# Substitutions at the interface of a nanobody with ribonuclease HII

The target is ribonuclease HII from Bacillota, an enzyme that cleaves the RNA of RNA–DNA hybrids. The site is largely helical and includes exposed hydrophobic side chains, scattered charges and a lysine-rich loop. All structures and outcomes described here are model predictions, not experimental results.

Target sequence: MRIKLNRDQLEILLDKAKDYNSICGVDEVGRGPIAGPVVSCAIVMGGDHIDGVKDSKKLTDKKRRELAKDIYSRAIAIGYGIVEHNIIDEINIRQASLLAMKQAIDNLSDKKGNPYKCDLALIDAEIIEHDIDQIAIISGDDLVYEISCASILAKIFRDDIMIEYSKKYPEYMFEAHKGYGTKKHYEAIDEYGLTDIHRKTFMKKYYEQRNKSNR

Starting nanobody: QVQLQESGGGLVQPGGSLRLSCAASGFRFIINDMYWVRQAPEKGLEWVSTIFFFPWYTYYKDSVKGRFTVSRDNAKNTLYLQMNSLKPEDAAQYYCAKRDLGIADFYDGGLSRGQGTQVTVSS

Backbone model:
């Protein structure tokens, strides 16, 4: 089963999902940055819903990390996917995002590290190339609890990767902008050049526009 | 390539203590959940403990809970297992381990582990 739902179709989600035994939520972070990986989290939640998870996009880093502690304590299984800048350059960002989500589902494991198989994936916005039954939900990270949980963990996962890169490349301030194309990020590129973790295919448009401006 | 190097094993009397260390390299330690597993002679591999990469939640096999403490130092890429009140039944080869992150069609979702360190508890 592969179904894509709009935000007005959530009653269909409940009807289609009712017969599945284990359901994961899936989301990705890092399509927009000009440096670093795209990452994904897949998660199977247990227990009662955690209050405040549906507001994940507006969370401070402090609140996000507080919620993540509760998410981890209730999770049955968690999996992460990561696709690096060089692979993003080879296969493009859309395919890299889909691959990261596939990896996250395949990497689902319980607290002992045992592989965990879920039978339905609830995915933010996209159907992926995977044998698992899937429901893609437009704005699912805002509307669907399991996807919201995955979104929170994926954000922390990617942010911590970028904070580690900031120690290797302190001139670029990756700890602040997380590899997004901010003014300060482009100023550092102009002064110090590209790092090994910059997405060279994303930078093509920047240099083309810079060259036109200098004409 | 993943490298995990366990150390700190040895011979100890019942009730004694040991601290195991695991030096990690070849992967991003800070984003990996880490595990301790053990194997006694003629026995299968047994899960002992887990520490998540964040928020550092820990889980233990019931028979070691309260006696063993897992911890990590991300600055040193090092995993630890403090073992107190050791019993003869704790004698085993101890391994640190991580889950292999990968693509399902290519990876089986196995554990990478080191060579291990021997813990012997004299009766």
């Amino acid at each position: 089963m592969r179904i894509k739902l709009n935000r007005d179709q959530l009653e269909i989600l409940l009807d289609k999902a009712k017969d599945y035994n284990s359901i994961c939520g899936v989301d990705e972070v890092g399509r927009g940055p000009i440096a670093g990986p795209v990452v994904s989290c897949a998660i199977v939640m247990g227990g009662d819903h955690i209050d405040g998870v549906k507001d994940s996009k507006k969370l401070t880093d402090k609140k996000r990390r507080e919620l993540a502690k509760d998410i981890y304590s209730r999770a049955i299984a968690i999996g992460y996917g990561i696709v690096e800048h060089n692979i993003i350059d080879e296969i493009n960002i859309r395919q890299a995002s889909l691959l990261a989500m596939k990896q996250a589902i395949d990497n689902l494991s319980d607290k002992k590290g045992n592989p965990y198989k879920c039978d339905l994936a609830l995915i933010d916005a996209e159907i992926i190339e995977h044998d698992i039954d899937q429901i893609a939900i437009i704005s699912g990270d805002d509307l669907v609890y399991e996807i919201s949980c995955a979104s929170i963990l994926a954000k922390i996962f990617r942010d911590d990767i970028m904070i580690e890169y900031s120690k290797k490349y302190p001139e670029y301030m990756f700890e602040a902008h997380k590899g997004y194309g901010t003014k300060k990020h482009y100023e550092a590129i102009d002064e110090y050049g590209l790092t090994d973790i910059h997405r060279k295919t994303f930078m093509k448009k920047y240099y083309e526009q810079r060259n036109k401006s200098n004409r | 390539q993943v490298q995990l190097q366990e150390s700190g094993g040895g011979l100890v009397q019942p009730g004694g203590s040991l601290r195991l260390s695991c030096a990690a390299s070849g992967f991003r330690f800070i984003i990996n959940d880490m595990y301790w597993v053990r194997q006694a002679p003629e026995k299968g591999l047994e899960w002992v403990s887990t520490i998540f990469f964040f928020p550092w939640y820990t889980y233990y096999k019931d028979s070691v809970k309260g006696r063993f403490t897992v911890s990590r130092d991300n600055a040193k890429n090092t995993l630890y297992l403090q073992m107190n009140s050791l019993k003869p039944e704790d004698a085993a080869q101890y391994y640190c381990a991580k889950r292999d992150l990968g693509i399902a069609d290519f990876y089986d979702g196995g554990l990478s582990r080191g060579q291990g360190t021997q813990v012997t508890v004299s009766s």

Residues are numbered sequentially along each chain, not by an antibody scheme. In the starting complex, the binder's CDR1 reaches target Glu84, Phe157, Ile161 and the loop around Lys112. CDR2 covers target Arg65, Tyr72, Lys111 and Ile156, while CDR3 lies between target Leu99 and Pro115. Each mutant is made from, and compared with, the best design so far.

## Y35E

As a result of Y35E in CDR1, much predicted affinity is lost. Binder Tyr35 rests against target Lys112 and Gly113, whereas the glutamate mutant cannot be placed reliably on the target. An acid might seem suited to a lysine-rich loop, but it apparently cannot replace the ring's packing surface.

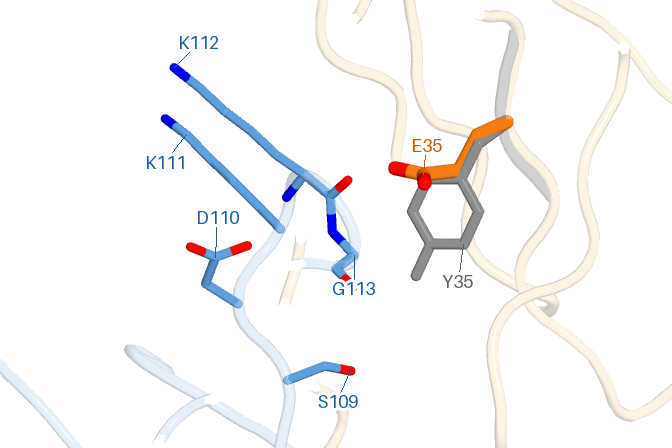
Y35E on the earlier pose, with the old side chain in gray, the new one in orange and target Ser109 to Gly113 in blue. Dashes in these pictures mark polar contacts in a single prediction; the text goes by what most predictions agree on, which may be fewer bonds.

## D105G

D105G in CDR3 amounts to a predicted gain for binding and is carried forward. Binder Asp105 has no lasting partner, whereas the glycine backbone hydrogen-bonds to target Asn107. The binder's Ala104 backbone now bonds to target Gln103, its Phe106 meets target Leu99, and its Tyr59 bonds to the backbone of target Tyr72. In exchange, binder Leu101 and Ile103 release target Asn107 and Gln103. Glycine's flexibility probably lets the loop settle its main chain against the helix.

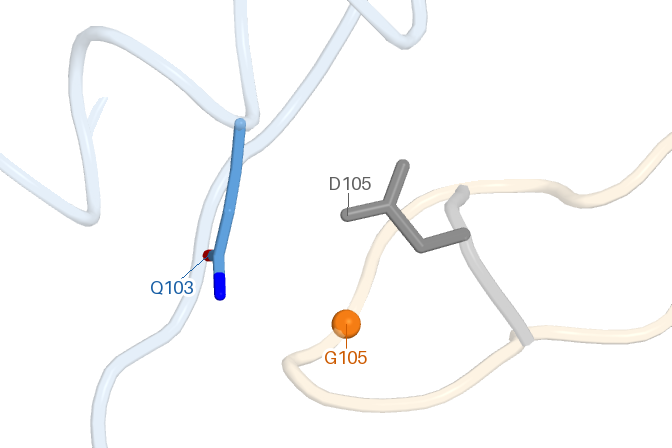
D105G near target Gln103, with the earlier binder laid onto the new pose.

## F54R

When F54R is modeled in CDR2, the complex is destabilized. Binder Phe54 lies against target Arg65, Ala68 and Ile156, and its backbone bonds to target Tyr72. Arginine trades these contacts for a salt bridge with target Asp160, but sits near the like charge of target Arg65. Repulsion and lost hydrophobic packing plausibly outweigh the new ion pair.

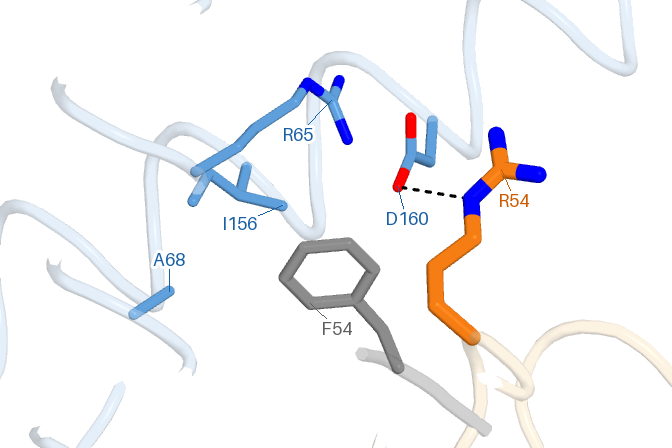
F54R among target Arg65, Ala68, Ile156 and Asp160.

## G105F

With G105F, predicted affinity is lost. The backbone bond from binder position 105 to target Asn107 disappears, and the new ring finds no stable partner. Binder Ala104 also loses its bond to target Gln103, and binder Phe106 leaves target Leu99 and Lys102. A bulky side chain seems incompatible with the loop conformation that glycine allows.

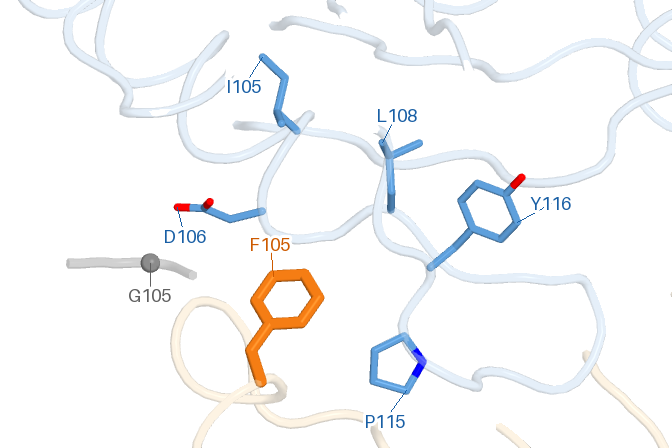
G105F near target Ile105, Asp106, Leu108, Pro115 and Tyr116, with the earlier binder laid onto the new pose.

## Y57R

Y57R in CDR2 represents a large loss for predicted binding. Binder Tyr57 contacts target Tyr72 and Ser73, and with arginine there is no dependable bound arrangement. Lost aromatic packing and added positive charge near target Lys69 are possible causes, although the contacts cannot establish either.

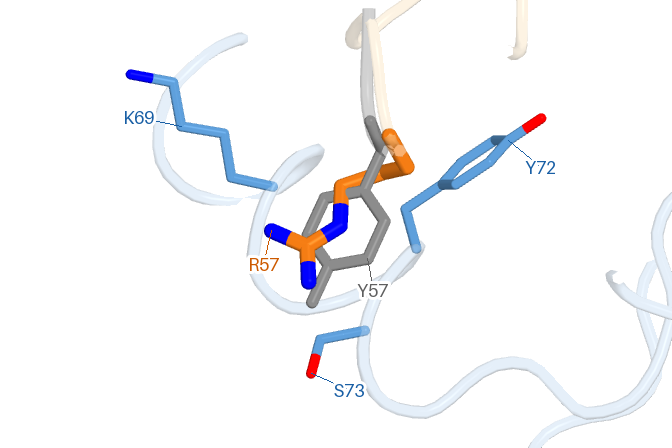
Y57R beside target Lys69, Tyr72 and Ser73.

## Y35D

When Y35D is modeled, the complex is strongly destabilized. As with glutamate, the binder has no well-defined position once its tyrosine against target Lys112 and Gly113 is gone. The shorter acid appears no better able to supply a broad surface for this loop.

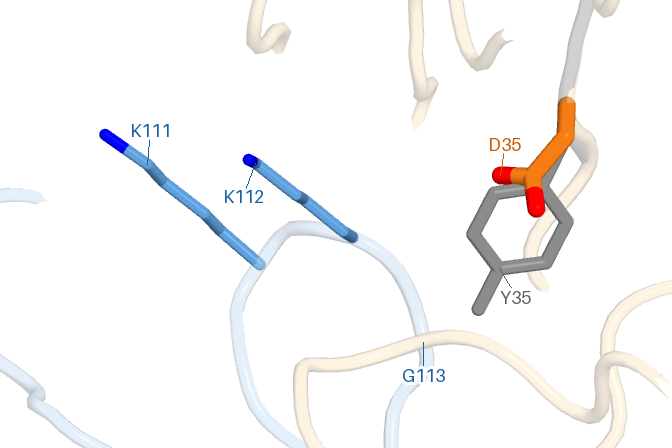
Y35D on the earlier pose, beside target Lys111, Lys112 and Gly113.

## R28Y, Y57L and R99Y

As a result of R28Y, Y57L and R99Y, one in each CDR, predicted affinity falls sharply. Binder Tyr28 hydrogen-bonds to target Glu84 and Tyr165 but cannot reproduce arginine's salt bridge to the former. Binder Leu57 keeps target Tyr72 and loses Ser73. Binder Tyr99 still touches target Gly113, without arginine's hydrogen bonds to that residue and Ser109. The CDR3 backbone bonds to target Gln103 and Asn107 also vanish. The loss cannot be assigned to any one substitution.

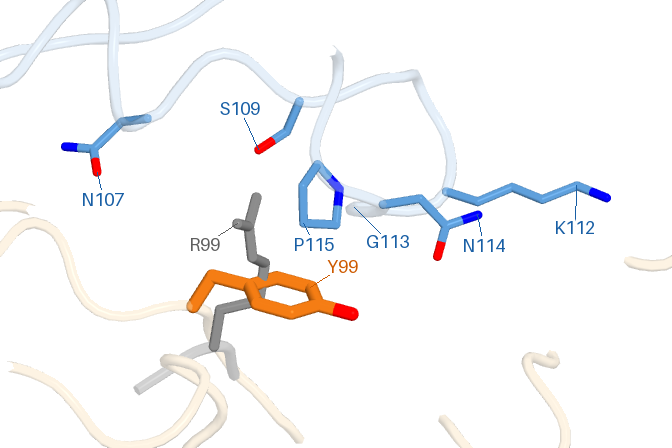
R99Y among target Asn107, Ser109 and Lys112 to Pro115.

## Y107Q

Y107Q in CDR3 counts as a loss for predicted binding. Binder Tyr107 both packs against target Asn107 and bonds to it through its backbone, whereas glutamine does neither. Binder Leu101 regains that target residue, but the binder's Phe54, Pro55 and Ala104 lose contacts with target Arg65, Lys69 and Gln103, respectively. The ring may help seat the binder beyond its immediate surroundings.

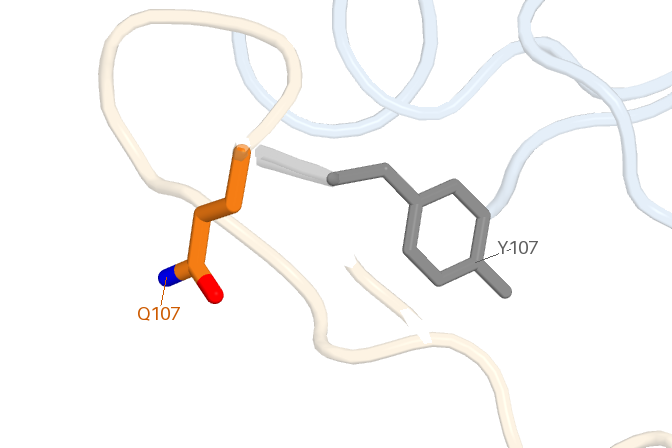
Y107Q, with the earlier binder laid onto the new pose and no target residue close enough to draw.

## P55R, Y59F and G105T

When P55R and Y59F in CDR2 are modeled with G105T in CDR3, the complex is destabilized. Binder Arg55 abandons proline's contacts with target Lys69 and Tyr72. Binder Phe59 stays against target Lys111 but lacks the hydroxyl that bonds to the target's Tyr72 backbone. Binder Thr105 touches target Asp106 instead of bonding to Asn107. The binder shifts, gaining contacts through its Arg99 and Leu101 and losing others through its Phe54, Ala104 and Phe106. The individual effects cannot be separated.

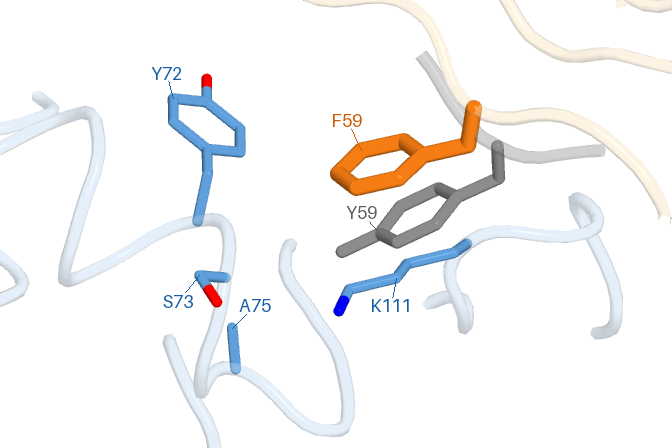
Y59F near target Tyr72, Ser73, Ala75 and Lys111.

## Y107S

Y107S lowers predicted affinity. Serine keeps none of the tyrosine's hold on target Asn107, and the backbone bonds from binder Ala104 and Gly105 are lost, as is the contact of binder Phe106 with target Gln103. New contacts between binder Tyr57 and target Lys69 do not compensate. Like glutamine, serine appears too poor a packing partner to support CDR3.

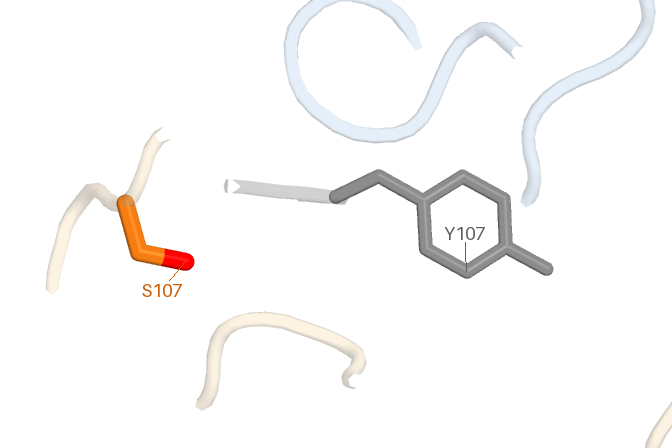
Y107S, with the earlier binder laid onto the new pose and no target residue within drawing range.

## R28E

R28E in CDR1 emerges as a predicted loss for binding. Binder Arg28 forms a salt bridge with target Glu84 and a hydrogen bond with target Tyr165, and glutamate maintains neither. The charge reversal presumably turns an attraction into a repulsion.

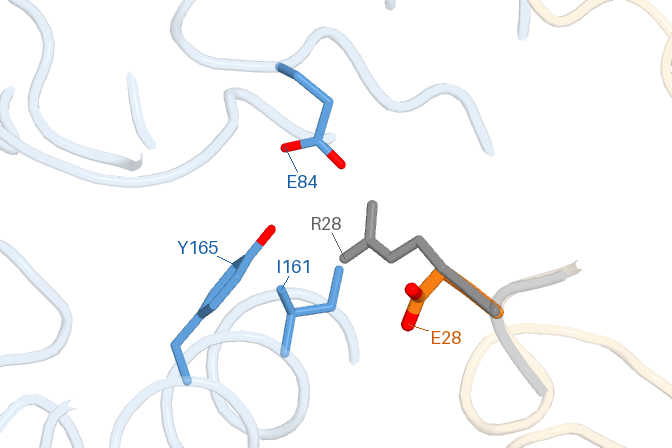
R28E near target Glu84, Ile161 and Tyr165.

## Y35N

Modeling Y35N greatly destabilizes the complex. Without the binder's ring against target Lys112 and Gly113, again no reliable placement emerges. Because asparagine is neutral, negative charge alone cannot explain the results at this position. The more likely common cause is removal of the large aromatic side chain.

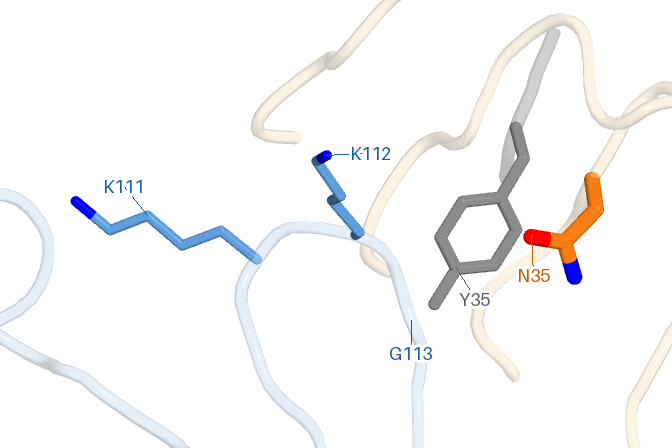
Y35N beside target Lys111, Lys112 and Gly113.

## R28Y, Y59Q and G105Y

As a result of R28Y, Y59Q and G105Y, predicted affinity drops steeply. Binder Tyr28 engages target Tyr165 but forfeits the salt bridge to Glu84. Binder Gln59 retains target Lys111 without bonding to the Tyr72 backbone, and binder Tyr105 loses glycine's bond to target Asn107. The binder moves, and its Phe54 and Pro55 give up packing against target Arg65, Lys69 and Tyr72. The change at position 105 recalls G105F, but any of the substitutions may contribute.

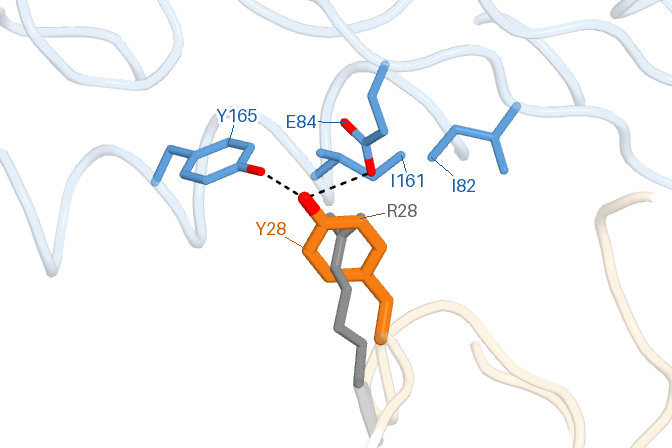
R28Y among target Ile82, Glu84, Ile161 and Tyr165.

## F54L

F54L is a predicted gain for binding and joins D105G in the best design so far. Binder Leu54 keeps the contact with target Ile156, gives up Arg65 and Ala68, and packs against target Tyr72 in place of the earlier backbone bond. The contacts alone do not explain the gain. Taken with F54R, it suggests that this patch prefers a nonpolar residue and accommodates the smaller leucine more easily.

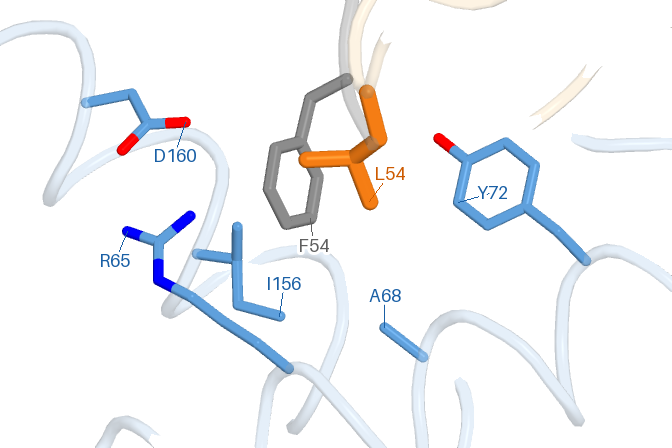
F54L among target Arg65, Ala68, Tyr72, Ile156 and Asp160.

## A104S

When A104S is modeled in CDR3, the complex is destabilized. The backbone of binder Ala104 bonds to target Gln103, which serine only grazes. Binder Tyr107 gains a contact with target Pro115, but this does not offset the loss. The added hydroxyl may alter the loop's local conformation or solvation.

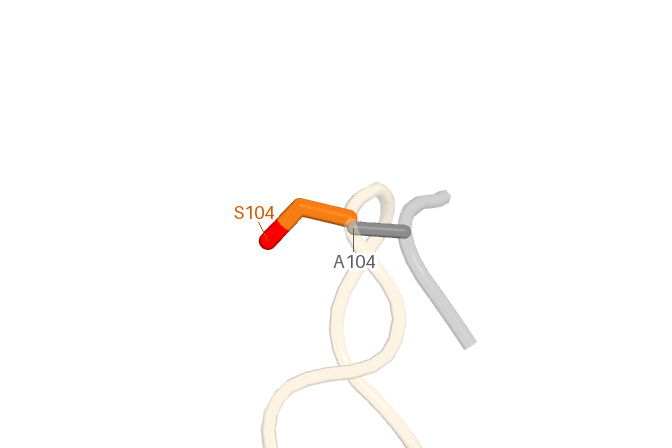
A104S, with no target residue near enough to be shown.

## F53Y, R99L and Y107F

With F53Y in CDR2 and R99L and Y107F in CDR3, predicted affinity is gained, and all three are kept. Binder Tyr53 stays against target Phe157 and exchanges Tyr80 for Asp160, to which it hydrogen-bonds. Binder Leu99 retains packing against target Gly113 but loses arginine's hydrogen bonds and its contact with target Pro115. Binder Phe107 preserves the interactions with target Asn107 and also reaches Ser109 and Pro115. Elsewhere, binder Arg28 loses its bond to target Tyr165. The new hydrogen bond and broader ring packing could explain the gain, but no mutant isolates them.

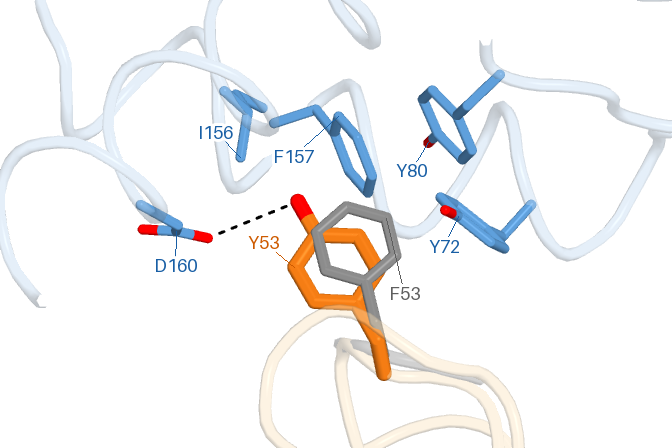
F53Y among target Tyr72, Tyr80, Ile156, Phe157 and Asp160.

## The design carrying F53Y, F54L, R99L, D105G and Y107F

The best design overall combines these five substitutions. It is predicted to bind far better than the starting nanobody, and its interface is modeled with confidence.

Final sequence: QVQLQESGGGLVQPGGSLRLSCAASGFRFIINDMYWVRQAPEKGLEWVSTIFYLPWYTYYKDSVKGRFTVSRDNAKNTLYLQMNSLKPEDAAQYYCAKLDLGIAGFFDGGLSRGQGTQVTVSS

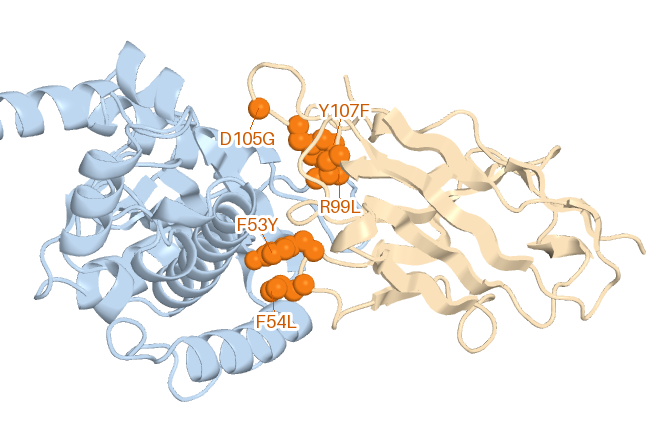
The final complex, with the target in pale blue, the binder in pale orange and side chains that differ from the start as orange spheres.

## What the target asks of a binder

In CDR1 and CDR2, the predictions favor broad packing surfaces supported by well-placed polar groups. Binder Tyr35 against target Lys112 and Gly113, and binder Tyr57 against target Tyr72 and Ser73, mark the positions where single substitutions cost most. A positive charge at binder position 28 suits target Glu84, and leucine at 54 suits target Tyr72 and Ile156. Binder tyrosines at 53 and 59 offer hydroxyls to target Asp160 and the Tyr72 backbone, although both positions are tested only in combinations.

In CDR3, the predictions favor a main chain that can bond to target Gln103 and Asn107, with alanine at binder position 104, glycine at 105 and an aromatic ring at 107. Binder Phe106 covers the same helix, and leucine is accommodated at binder position 99 alongside F53Y and Y107F.

The predictions disfavor binders with acidic or small polar residues at 35, an acid at 28, arginine at 54 or 57, serine at 104, bulk at 105, or nonaromatic polar residues at 107. Across this site, they give little support to trading an established packing surface for a charge, even where an opposite charge lies nearby.